# Side-chain chemistry at a nanobody interface with a DUF6894 protein

A surface that mixes carboxylates with hydrophobic side chains poses a double problem: a binder must cover the nonpolar parts while replacing the water it strips from the charged ones. The site examined here, on a DUF6894 domain-containing protein from Hyphomicrobiales, is such a surface, spread over helices, strands and loops. All structures and binding outcomes were computed, and none was tested experimentally.

Target sequence: MPRYFFHARVDGDLIPDREGFELRDADQAWRAATAVAVDLVEGESAGVALSIVIVVDDGAGNIVLEMPVSEAIASLDCPPRSN

Starting nanobody: QVQLQESGGGLVQAGGSLRLSCAASERAYLVRVRGWFRQGPGKEREFAAAIDWKSGTTYYADSVKGRFTISRDNDKNTVYLQMNSLKPDDTAVYYCAAQIWALGRSYSSELAYNYWGQGTQVTVSS

In silico complex, binder last:
């Protein structure tokens, strides 16, 4: 099963994920990135996490996707309360 | 970057107690999980304790359960490790570490931690 790494870009600085997740394919990696985005927002003030970008690679240096946290949250059909 | 600063290490007799502190300063708002790891002489670094900053849930290695207590002070962005009933085998450099998100992360794996302090020496004499 492939392993995908979920890095966080904060103010242009990349915070590397060294643990990764074993996931079936890129579709599952996209879903996992969405879940990580939700976890980031829940862990701190929503305004700060919304500027983070999740960068997913396949462990071989290939970027599979880049997901702004703000776009992930907007796409979930469970929008945050207004603030 | 998140900056972690350990303090409270030192020399103590077997059976004694110490309290370690780890303060987070730069970008402290990014920190979700705080952990303590330790590396004894000639040994690999191993997990000791962790706390999820949001939920307050605590985790301990079997080797320290009942003797070590991790706690937090939200106002000071500081985590504490109270170490009681210390044994010579507890002699190690103790490292504070931090994870920026918790979902699916192993609290006991070094690879799950994004930031590390410089370490503080604890020496337990017999």
């Amino acid at each position: 099963m492939p392993r995908y790494f979920f890095h966080a870009r904060v103010d242009g600085d990349l915070i590397p994920d060294r643990e990764g997740f074993e996931l079936r394919d890129a579709d599952q990696a996209w879903r996992a990135a969405t879940a990580v985005a939700v976890d980031l927002v829940e862990g701190e003030s929503a305004g700060v996490a919304l500027s983070i970008v999740i960068v997913v690679d396949d462990g071989a240096g290939n970027i599979v996707l880049e997901m702004p946290v703000s776009e992930a949250i907007a796409s979930l059909d469970c929008p945050p309360r207004s603030n | 970057q998140v900056q972690l600063q350990e303090s409270g290490g030192g020399l103590v007799q077997a059976g004694g107690s110490l309290r370690l502190s780890c303060a987070a300063s730069e970008r402290a708002y990014l920190v979700r999980v705080r952990g303590w790891f330790r590396q004894g002489p000639g040994k690999e670094r191993e997990f000791a304790a962790a706390i999820d900053w949001k939920s307050g849930t605590t985790y301990y290695a079997d080797s320290v359960k009942g003797r070590f207590t991790i706690s937090r002070d939200n106002d000071k962005n500081t985590v504490y490790l109270q170490m009681n009933s210390l044994k010579p085998d507890d002699t190690a450099v103790y490292y504070c570490a931090a994870q920026i998100w918790a979902l699916g992360r192993s609290y006991s794996s070094e690879l799950a931690y994004n930031y590390w302090g410089q370490g503080t020496q604890v020496t337990v004499s017999s």

Residues are numbered sequentially along each chain, not by an antibody scheme. All mutations were in the nanobody. Each design was built on and compared with the reference, meaning the best design up to that point, and its mutations were kept only if it became the new reference.

## 1. Positions 101 and 103

The first design changed W to Y at position 101 and L to I at position 103, both in CDR3. W101 had rested against target F21, V36 and L40, while L103 lay on target A35 and D39 and hydrogen-bonded to D39 through its backbone.

This design was predicted to bind more tightly and became the reference. Y101 covered target V36, D39 and L40 and formed a hydrogen bond to the backbone of target F6; I103 kept the leucine's contacts and added target V36. A polar anchor and fuller coverage of the helix may both have helped, but their effects were not separated.

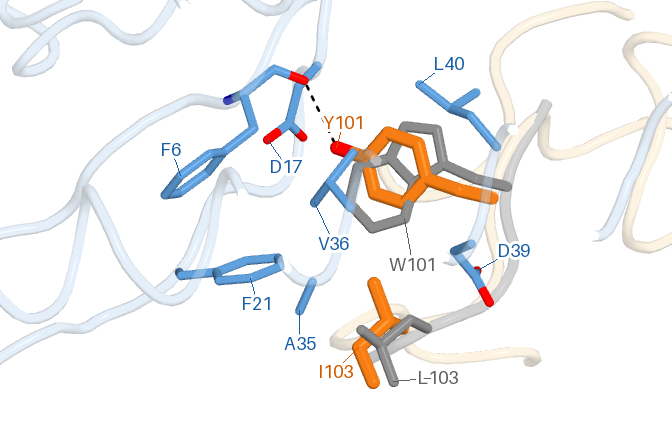
W to Y at position 101 and L to I at position 103 near target F6, V36, D39 and L40, with old side chains in gray, new ones in orange and target residues in blue. These views use one predicted model apiece and draw its polar contacts as dashes; only those that persist from model to model count as bonds in the text.

## 2. Positions 27, 104 and 106

R to Y at position 27, in CDR1, was combined with G to S at position 104 and S to N at position 106, in CDR3. R27 had formed salt bridges with target D11 and D13, G104 grazed target E19 and F21, and the S106 backbone bonded to E19.

The design was predicted to bind much more weakly and could not be placed reliably on the target. Tyrosine cannot replace arginine's charge, and a side chain at 104 may have crowded the loop, though neither cause was isolated.

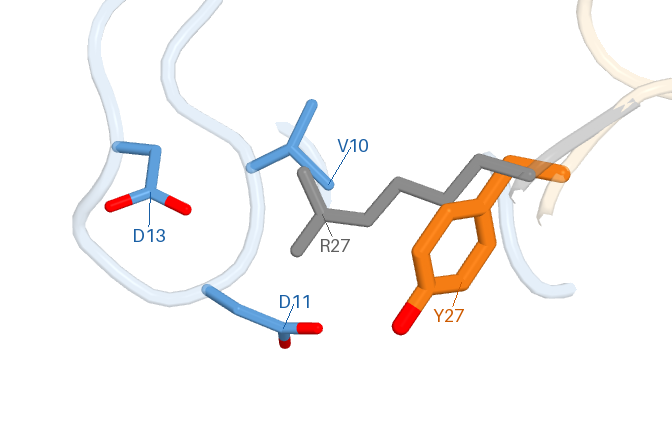
R to Y at position 27, overlaid on the reference pose, with target V10, D11 and D13.

## 3. Positions 109 and 112

Two CDR3 residues at the fringe of target E19 were mutated: S to N at position 109 and A to S at position 112.

Predicted binding was essentially unchanged, and the reference stood. Both new side chains hydrogen-bonded to target E19, but the backbone bond from nanobody S106 disappeared. The new bonds may only have offset that loss and the cost of displacing water.

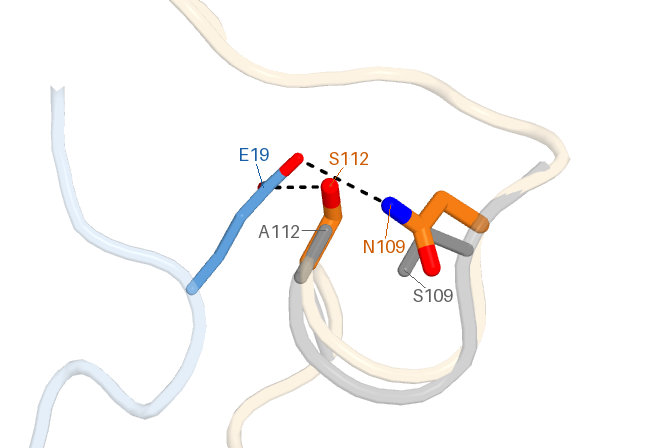
S to N at position 109 and A to S at position 112 beside target E19.

## 4. Positions 103, 104 and 105

This design carried I to T at position 103, G to A at position 104 and R to Y at position 105. I103 had covered target A35, V36 and D39, and G104 skimmed target E19 and F21. R105 paired with target D17 and E19, bonded to the G20 backbone and leaned on F21.

Far weaker binding was predicted, with no dependable model of the complex. Reduced hydrophobic bulk, a stiffer loop and the lost charge were all plausible causes.

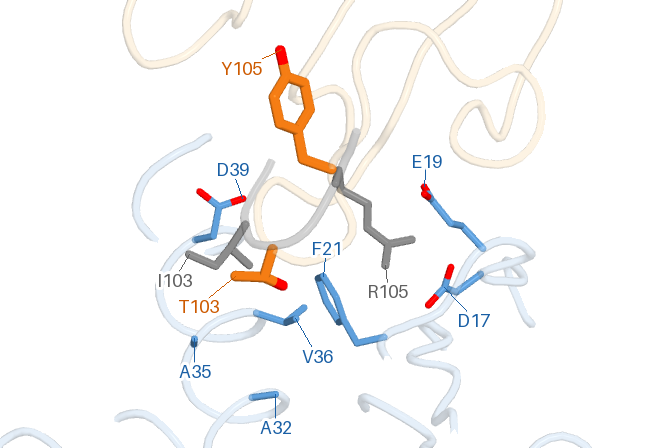
I to T at position 103 and R to Y at position 105, with target D17, E19, F21, A35, V36 and D39.

## 5. Position 29

The single mutation was Y to S at position 29, where the CDR1 ring had lain against target E44 and V48.

The design was predicted to bind about as tightly as the reference and was not retained. Serine still touched target E44, and nanobody L30 took over the contact with V48, although nanobody I100 lost touch with target I15. The ring appeared dispensable, perhaps because its neighbor could compensate.

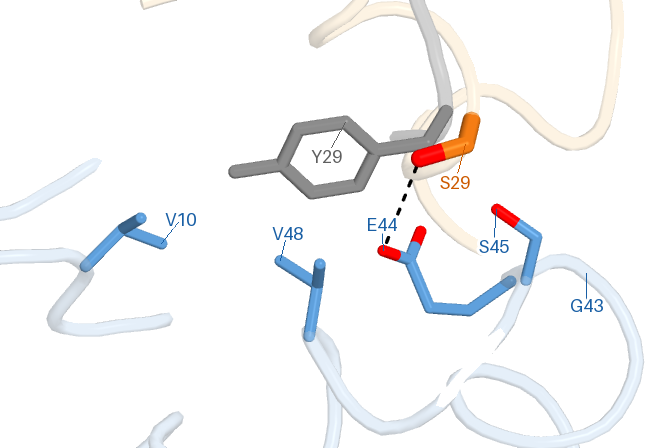
Y to S at position 29 near target E44 and V48.

## 6. Positions 29, 106 and 109

Y to R at position 29 accompanied S to T at position 106 and S to N at position 109. Y29 had contacted target E44 and V48, S106 held target E19 through its backbone, and S109 only brushed E19.

Binding was predicted to be tighter, making this the new reference. T106 kept the backbone bond and added a side-chain bond to target E19, which N109 also hydrogen-bonded and pressed against. R29 made only glancing contact with target G43 and E44, while nanobody L30 met V48. Better hydrogen bonding around E19 was a likely contributor, as was added positive charge near an acidic surface. N109 had brought no net gain in design 3, so it may have depended on its companions.

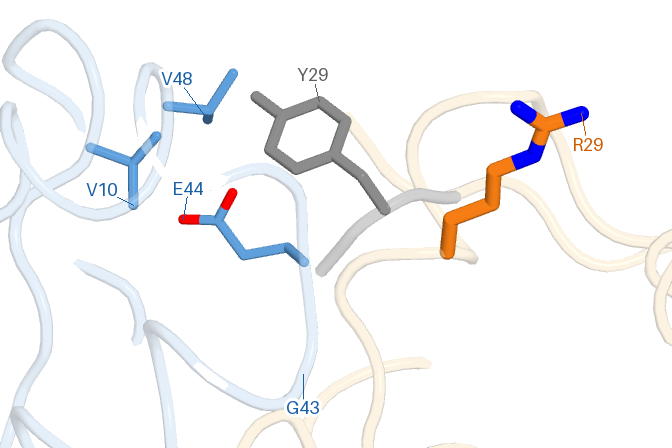
Y to R at position 29 near target G43, E44 and V48.

## 7. Position 115

At the end of CDR3, Y to A at position 115 replaced a ring that had rested on target I15.

The design was predicted to bind more weakly. Alanine made no lasting contact with the target, suggesting that a large side chain was needed to reach and cover this hydrophobic strand residue.

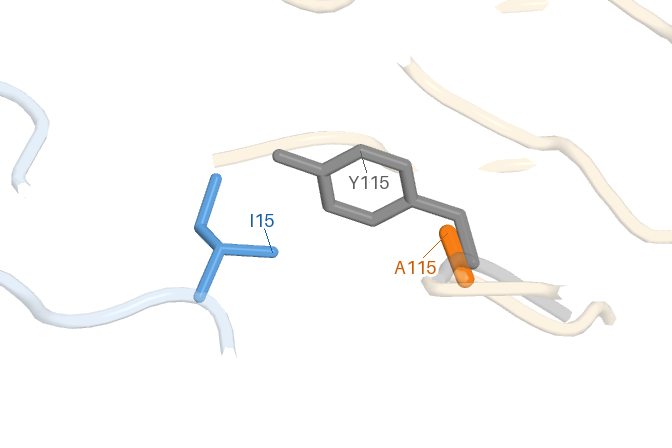
Y to A at position 115 beside target I15.

## 8. Positions 109 and 114

The mutations were N to T at position 109 and N to L at position 114. N109 had hydrogen-bonded to target E19; N114 touched target I15 and bonded to the backbone of P16.

Predicted binding fell sharply, and the binding mode became uncertain. Leucine's side chain cannot form the bond to target P16, and the shorter threonine may not have reached E19. Either could have contributed.

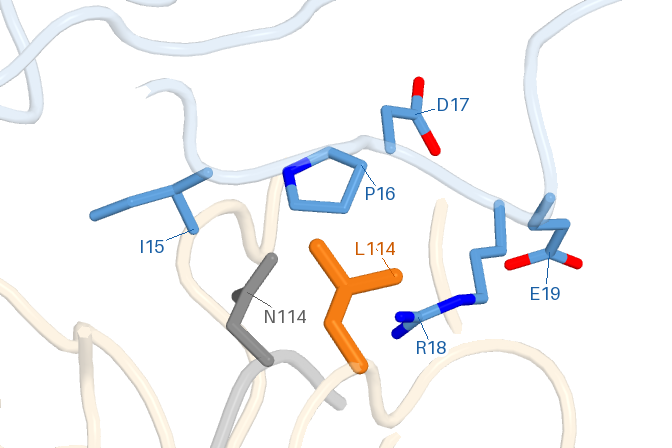
N to L at position 114 near target I15 and P16.

## 9. Position 105

R to Y at position 105 was made alone. The arginine had formed salt bridges with target D17 and E19.

This design was predicted to bind far more weakly, and no trustworthy pose emerged. A neutral ring probably could not stand in for a cation shared between neighboring carboxylates. This mutation might by itself have accounted for design 4.

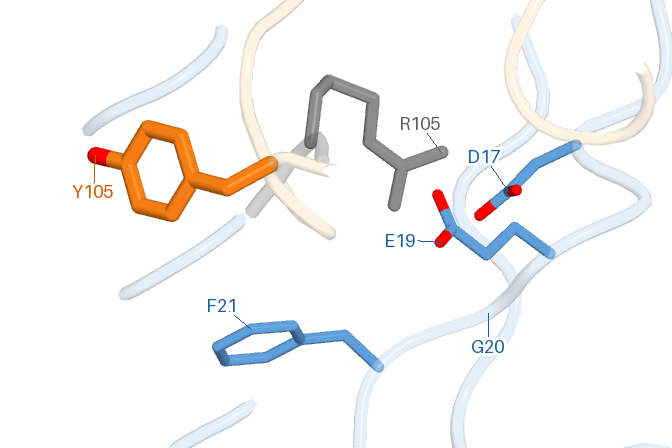
R to Y at position 105 with target D17, E19, G20 and F21.

## 10. Positions 30, 32 and 104

L to E at position 30 and R to N at position 32, both in CDR1, joined G to T at position 104. L30 had lain on target E44 and V48, R32 paired with target D39, and G104 lightly touched target E19, G20 and F21.

The prediction was for much weaker binding, without a well-defined complex. The mutations put negative charge near target E44, removed a cation from D39 and added a branched side chain in place of glycine; any of these could have been responsible.

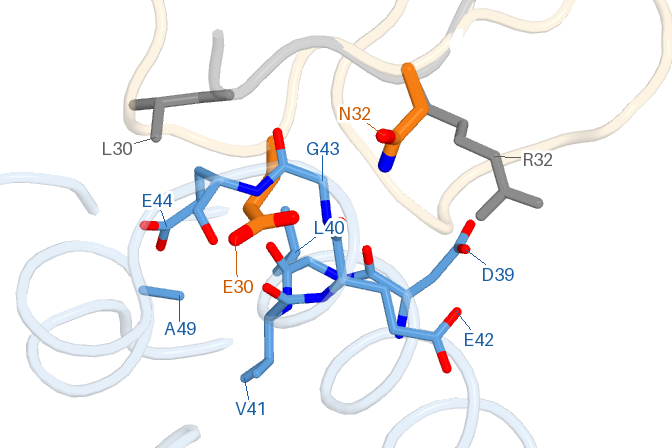
L to E at position 30 and R to N at position 32, superposed on the reference pose, near target D39 and E44.

## 11. Positions 31, 103 and 106

This design combined V to T at position 31, I to L at position 103 and T to D at position 106. V31 had grazed target G43, I103 sat on target A35, V36 and D39, and T106 bonded to target E19 through both backbone and side chain.

It was predicted to bind much more weakly. T31 had no persistent contact, and L103 kept its packing but lost the backbone bond to target D39. D106 retained only the backbone bond and brought its carboxylate close to target E19, making repulsion a likely part of the loss.

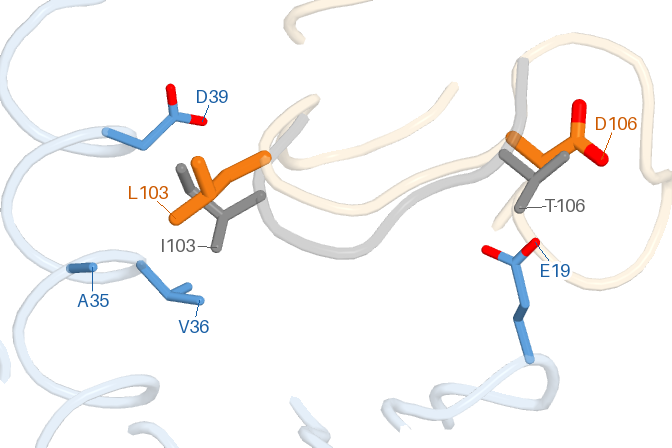
I to L at position 103 and T to D at position 106, with target E19, A35, V36 and D39.

## 12. Positions 103 and 109

I to L at position 103 was paired with N to S at position 109. The isoleucine had covered target A35, V36 and D39, and the asparagine had bonded to target E19.

Weaker binding was predicted. L103 reproduced the isoleucine's contacts, whereas S109 scarcely reached target E19. The missing hydrogen bond was the more visible explanation, although a subtler misfit of leucine could not be excluded.

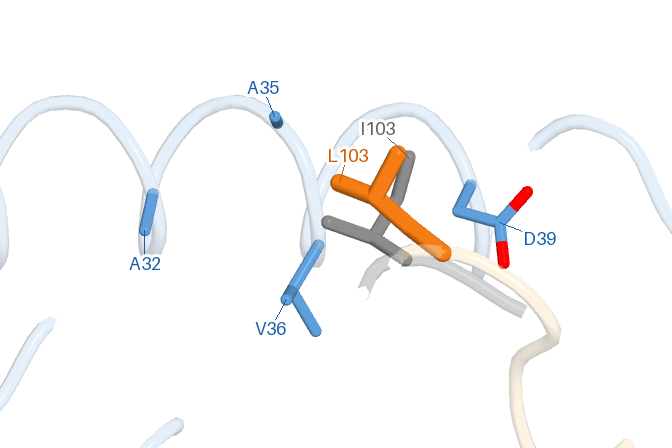
I to L at position 103 against target A35, V36 and D39.

## 13. Positions 32, 114 and 115

The mutations were R to F at position 32, N to Y at position 114 and Y to S at position 115. R32 had paired with target D39, N114 and Y115 both touched target I15, and N114 also bonded to the P16 backbone.

The design was predicted to bind far more weakly. F32 and S115 made no stable contact, and Y114 touched target I15 without bonding to P16. Nanobody K54 picked up a salt bridge with target D39, apparently too little to offset these losses.

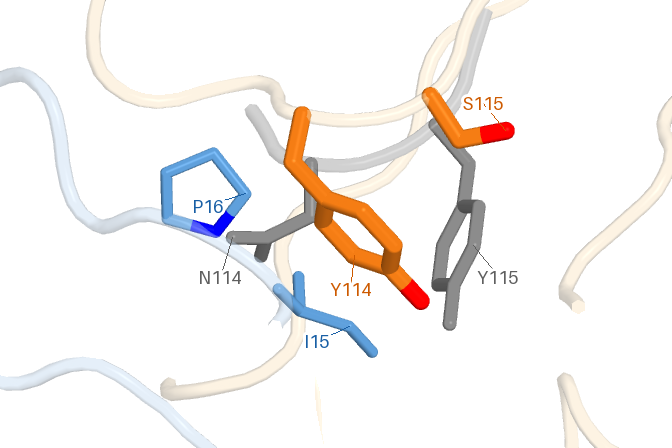
N to Y at position 114 and Y to S at position 115 near target I15 and P16.

## 14. Positions 29, 101 and 103

Starting residues were restored by R to Y at position 29, Y to W at position 101 and I to L at position 103. R29 had skimmed target G43 and E44, Y101 and I103 covered the helix around target V36, and Y101 bonded to the target F6 backbone.

This combination was predicted to bind more weakly. Y29 displaced nanobody L30 from target V48, W101 touched F6 without a hydrogen bond, and L103 no longer met V36. The result agreed with design 1, but again singled out no one position.

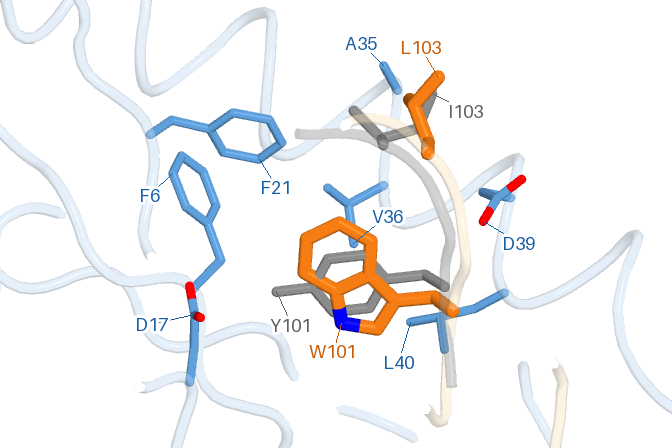
Y to W at position 101 and I to L at position 103, with target F6, A35, V36, D39 and L40.

## 15. Positions 30, 106 and 114

L to N at position 30 came with T to K at position 106 and N to W at position 114. L30 had contacted target E44 and V48, T106 bonded to target E19, and N114 engaged target I15 and P16.

Much weaker binding was predicted, and the nanobody's placement was unreliable. Lysine's charge should complement target E19, but its length may not have suited the space. Lost hydrophobic contact at 30 and added bulk at 114 were equally plausible causes.

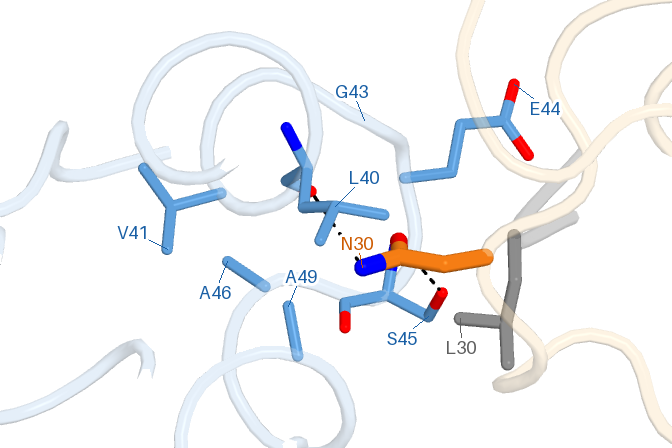
L to N at position 30 near target L40, E44, S45 and A49.

## 16. Positions 27 and 111

This design introduced R to L at position 27 and L to E at position 111. R27 had formed a salt bridge with target D11, and L111 lay along target R18 and E19.

Predicted binding was far weaker. L27 held no steady contact, while E111 stayed against target R18 and E19 and made a main-chain hydrogen bond with E19. The lost salt bridge and the extra negative charge on an acidic site probably outweighed that bond.

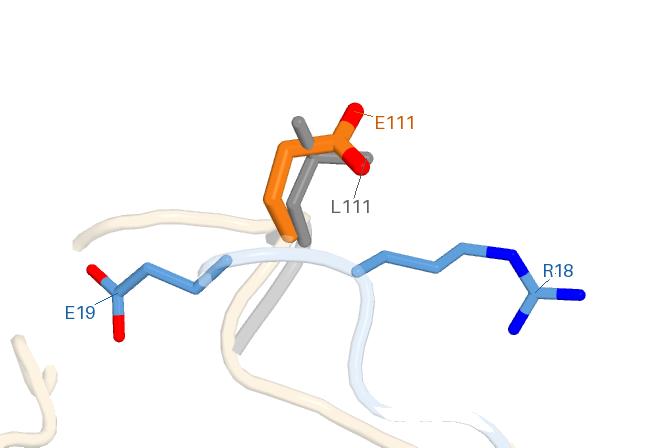
L to E at position 111 beside target R18 and E19.

## 17. Position 103

I to M at position 103 was the only mutation. Isoleucine had covered target A35, V36 and D39, with a backbone bond to D39.

No appreciable change in binding was predicted, so the reference remained. Methionine preserved all of these contacts, suggesting that this patch accepted more than one hydrophobic shape.

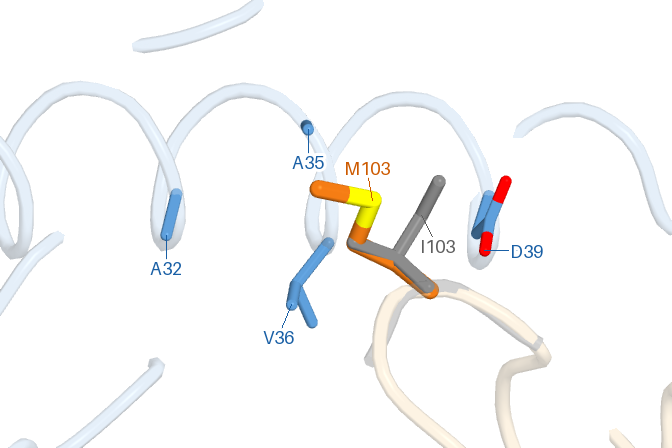
I to M at position 103 against target A35, V36 and D39.

## 18. Positions 30, 101 and 109

L to V at position 30, Y to E at position 101 and N to T at position 109 were made together. L30 had touched target E44 and V48, Y101 bonded to the target F6 backbone and covered V36, D39 and L40, and N109 bonded to target E19.

The design was predicted to bind much more weakly and yielded no credible pose. A carboxylate at 101, among hydrophobic residues and near target D39, was the most obvious liability, although the shorter side chains at 30 and 109 may have added to it.

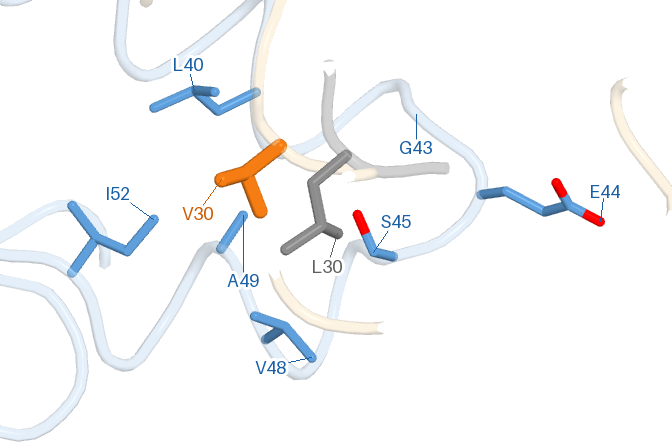
L to V at position 30 near target E44, V48, A49 and I52.

## 19. Position 32

R to K at position 32 exchanged one cation for another. The arginine had formed a salt bridge with target D39.

This design was predicted to bind more tightly and became the reference. K32 gave up the salt bridge, instead hydrogen-bonding to the backbones of target D39, L40 and E42 and lying against D39 and L40. Nearby, nanobody R29 gained a salt bridge with target E44, and L30 shifted from target V48 to S45 and A49. The compact ammonium group probably fitted the carbonyls at the helix end better than arginine's flat guanidinium.

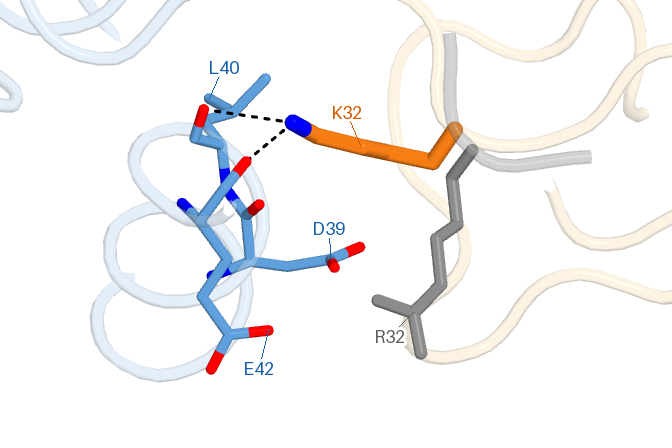
R to K at position 32 with target D39, L40 and E42.

## The final design and the preferences of the site

Design 19 was the best overall. Carrying R29, K32, Y101, I103, T106 and N109 as its changes, it was predicted to bind far more tightly than the starting nanobody, and its interface was modelled with confidence.

Final nanobody: QVQLQESGGGLVQAGGSLRLSCAASERARLVKVRGWFRQGPGKEREFAAAIDWKSGTTYYADSVKGRFTISRDNDKNTVYLQMNSLKPDDTAVYYCAAQIYAIGRTYSNELAYNYWGQGTQVTVSS

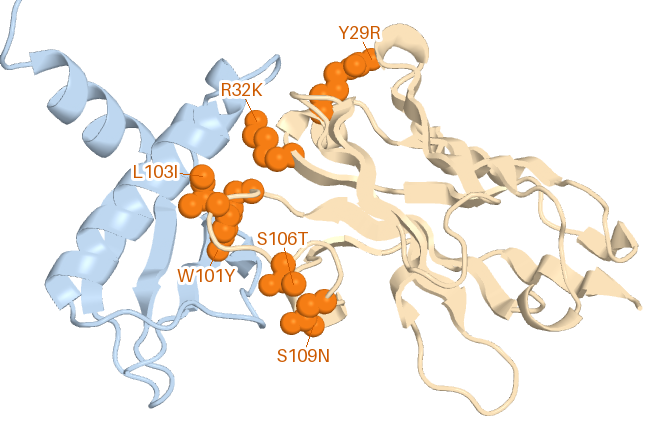
The final complex, with the target in pale blue, the nanobody in pale orange and side chains that differ from the start as orange spheres.

The predictions favored cations at well-matched positions. The clearest single-mutation evidence supported arginine at 105, facing target D17 and E19, and lysine at 32, facing the backbone of target D39, L40 and E42. In the final model, nanobody R27, R29 and K54 also paired with target D11, E44 and E42, respectively. Neutral hydrogen-bond donors completed the polar interface: T106 and N109 at target E19, and N114 at the target P16 backbone.

On the hydrophobic patches, the predictions favored tyrosine at 101, covering target V36 and L40 while bonding to the F6 backbone, isoleucine or methionine at 103 on target A35 and V36, and the ring at 115 over target I15. Nanobody L30 and L111 supplied further packing.

The predictions argued against removing the charge at 105 or shrinking 115. Every design that added an acidic residue or replaced R27, L30, G104 or N114 was also predicted to bind far more weakly, although those mutations always came with others and remain cautions rather than isolated effects.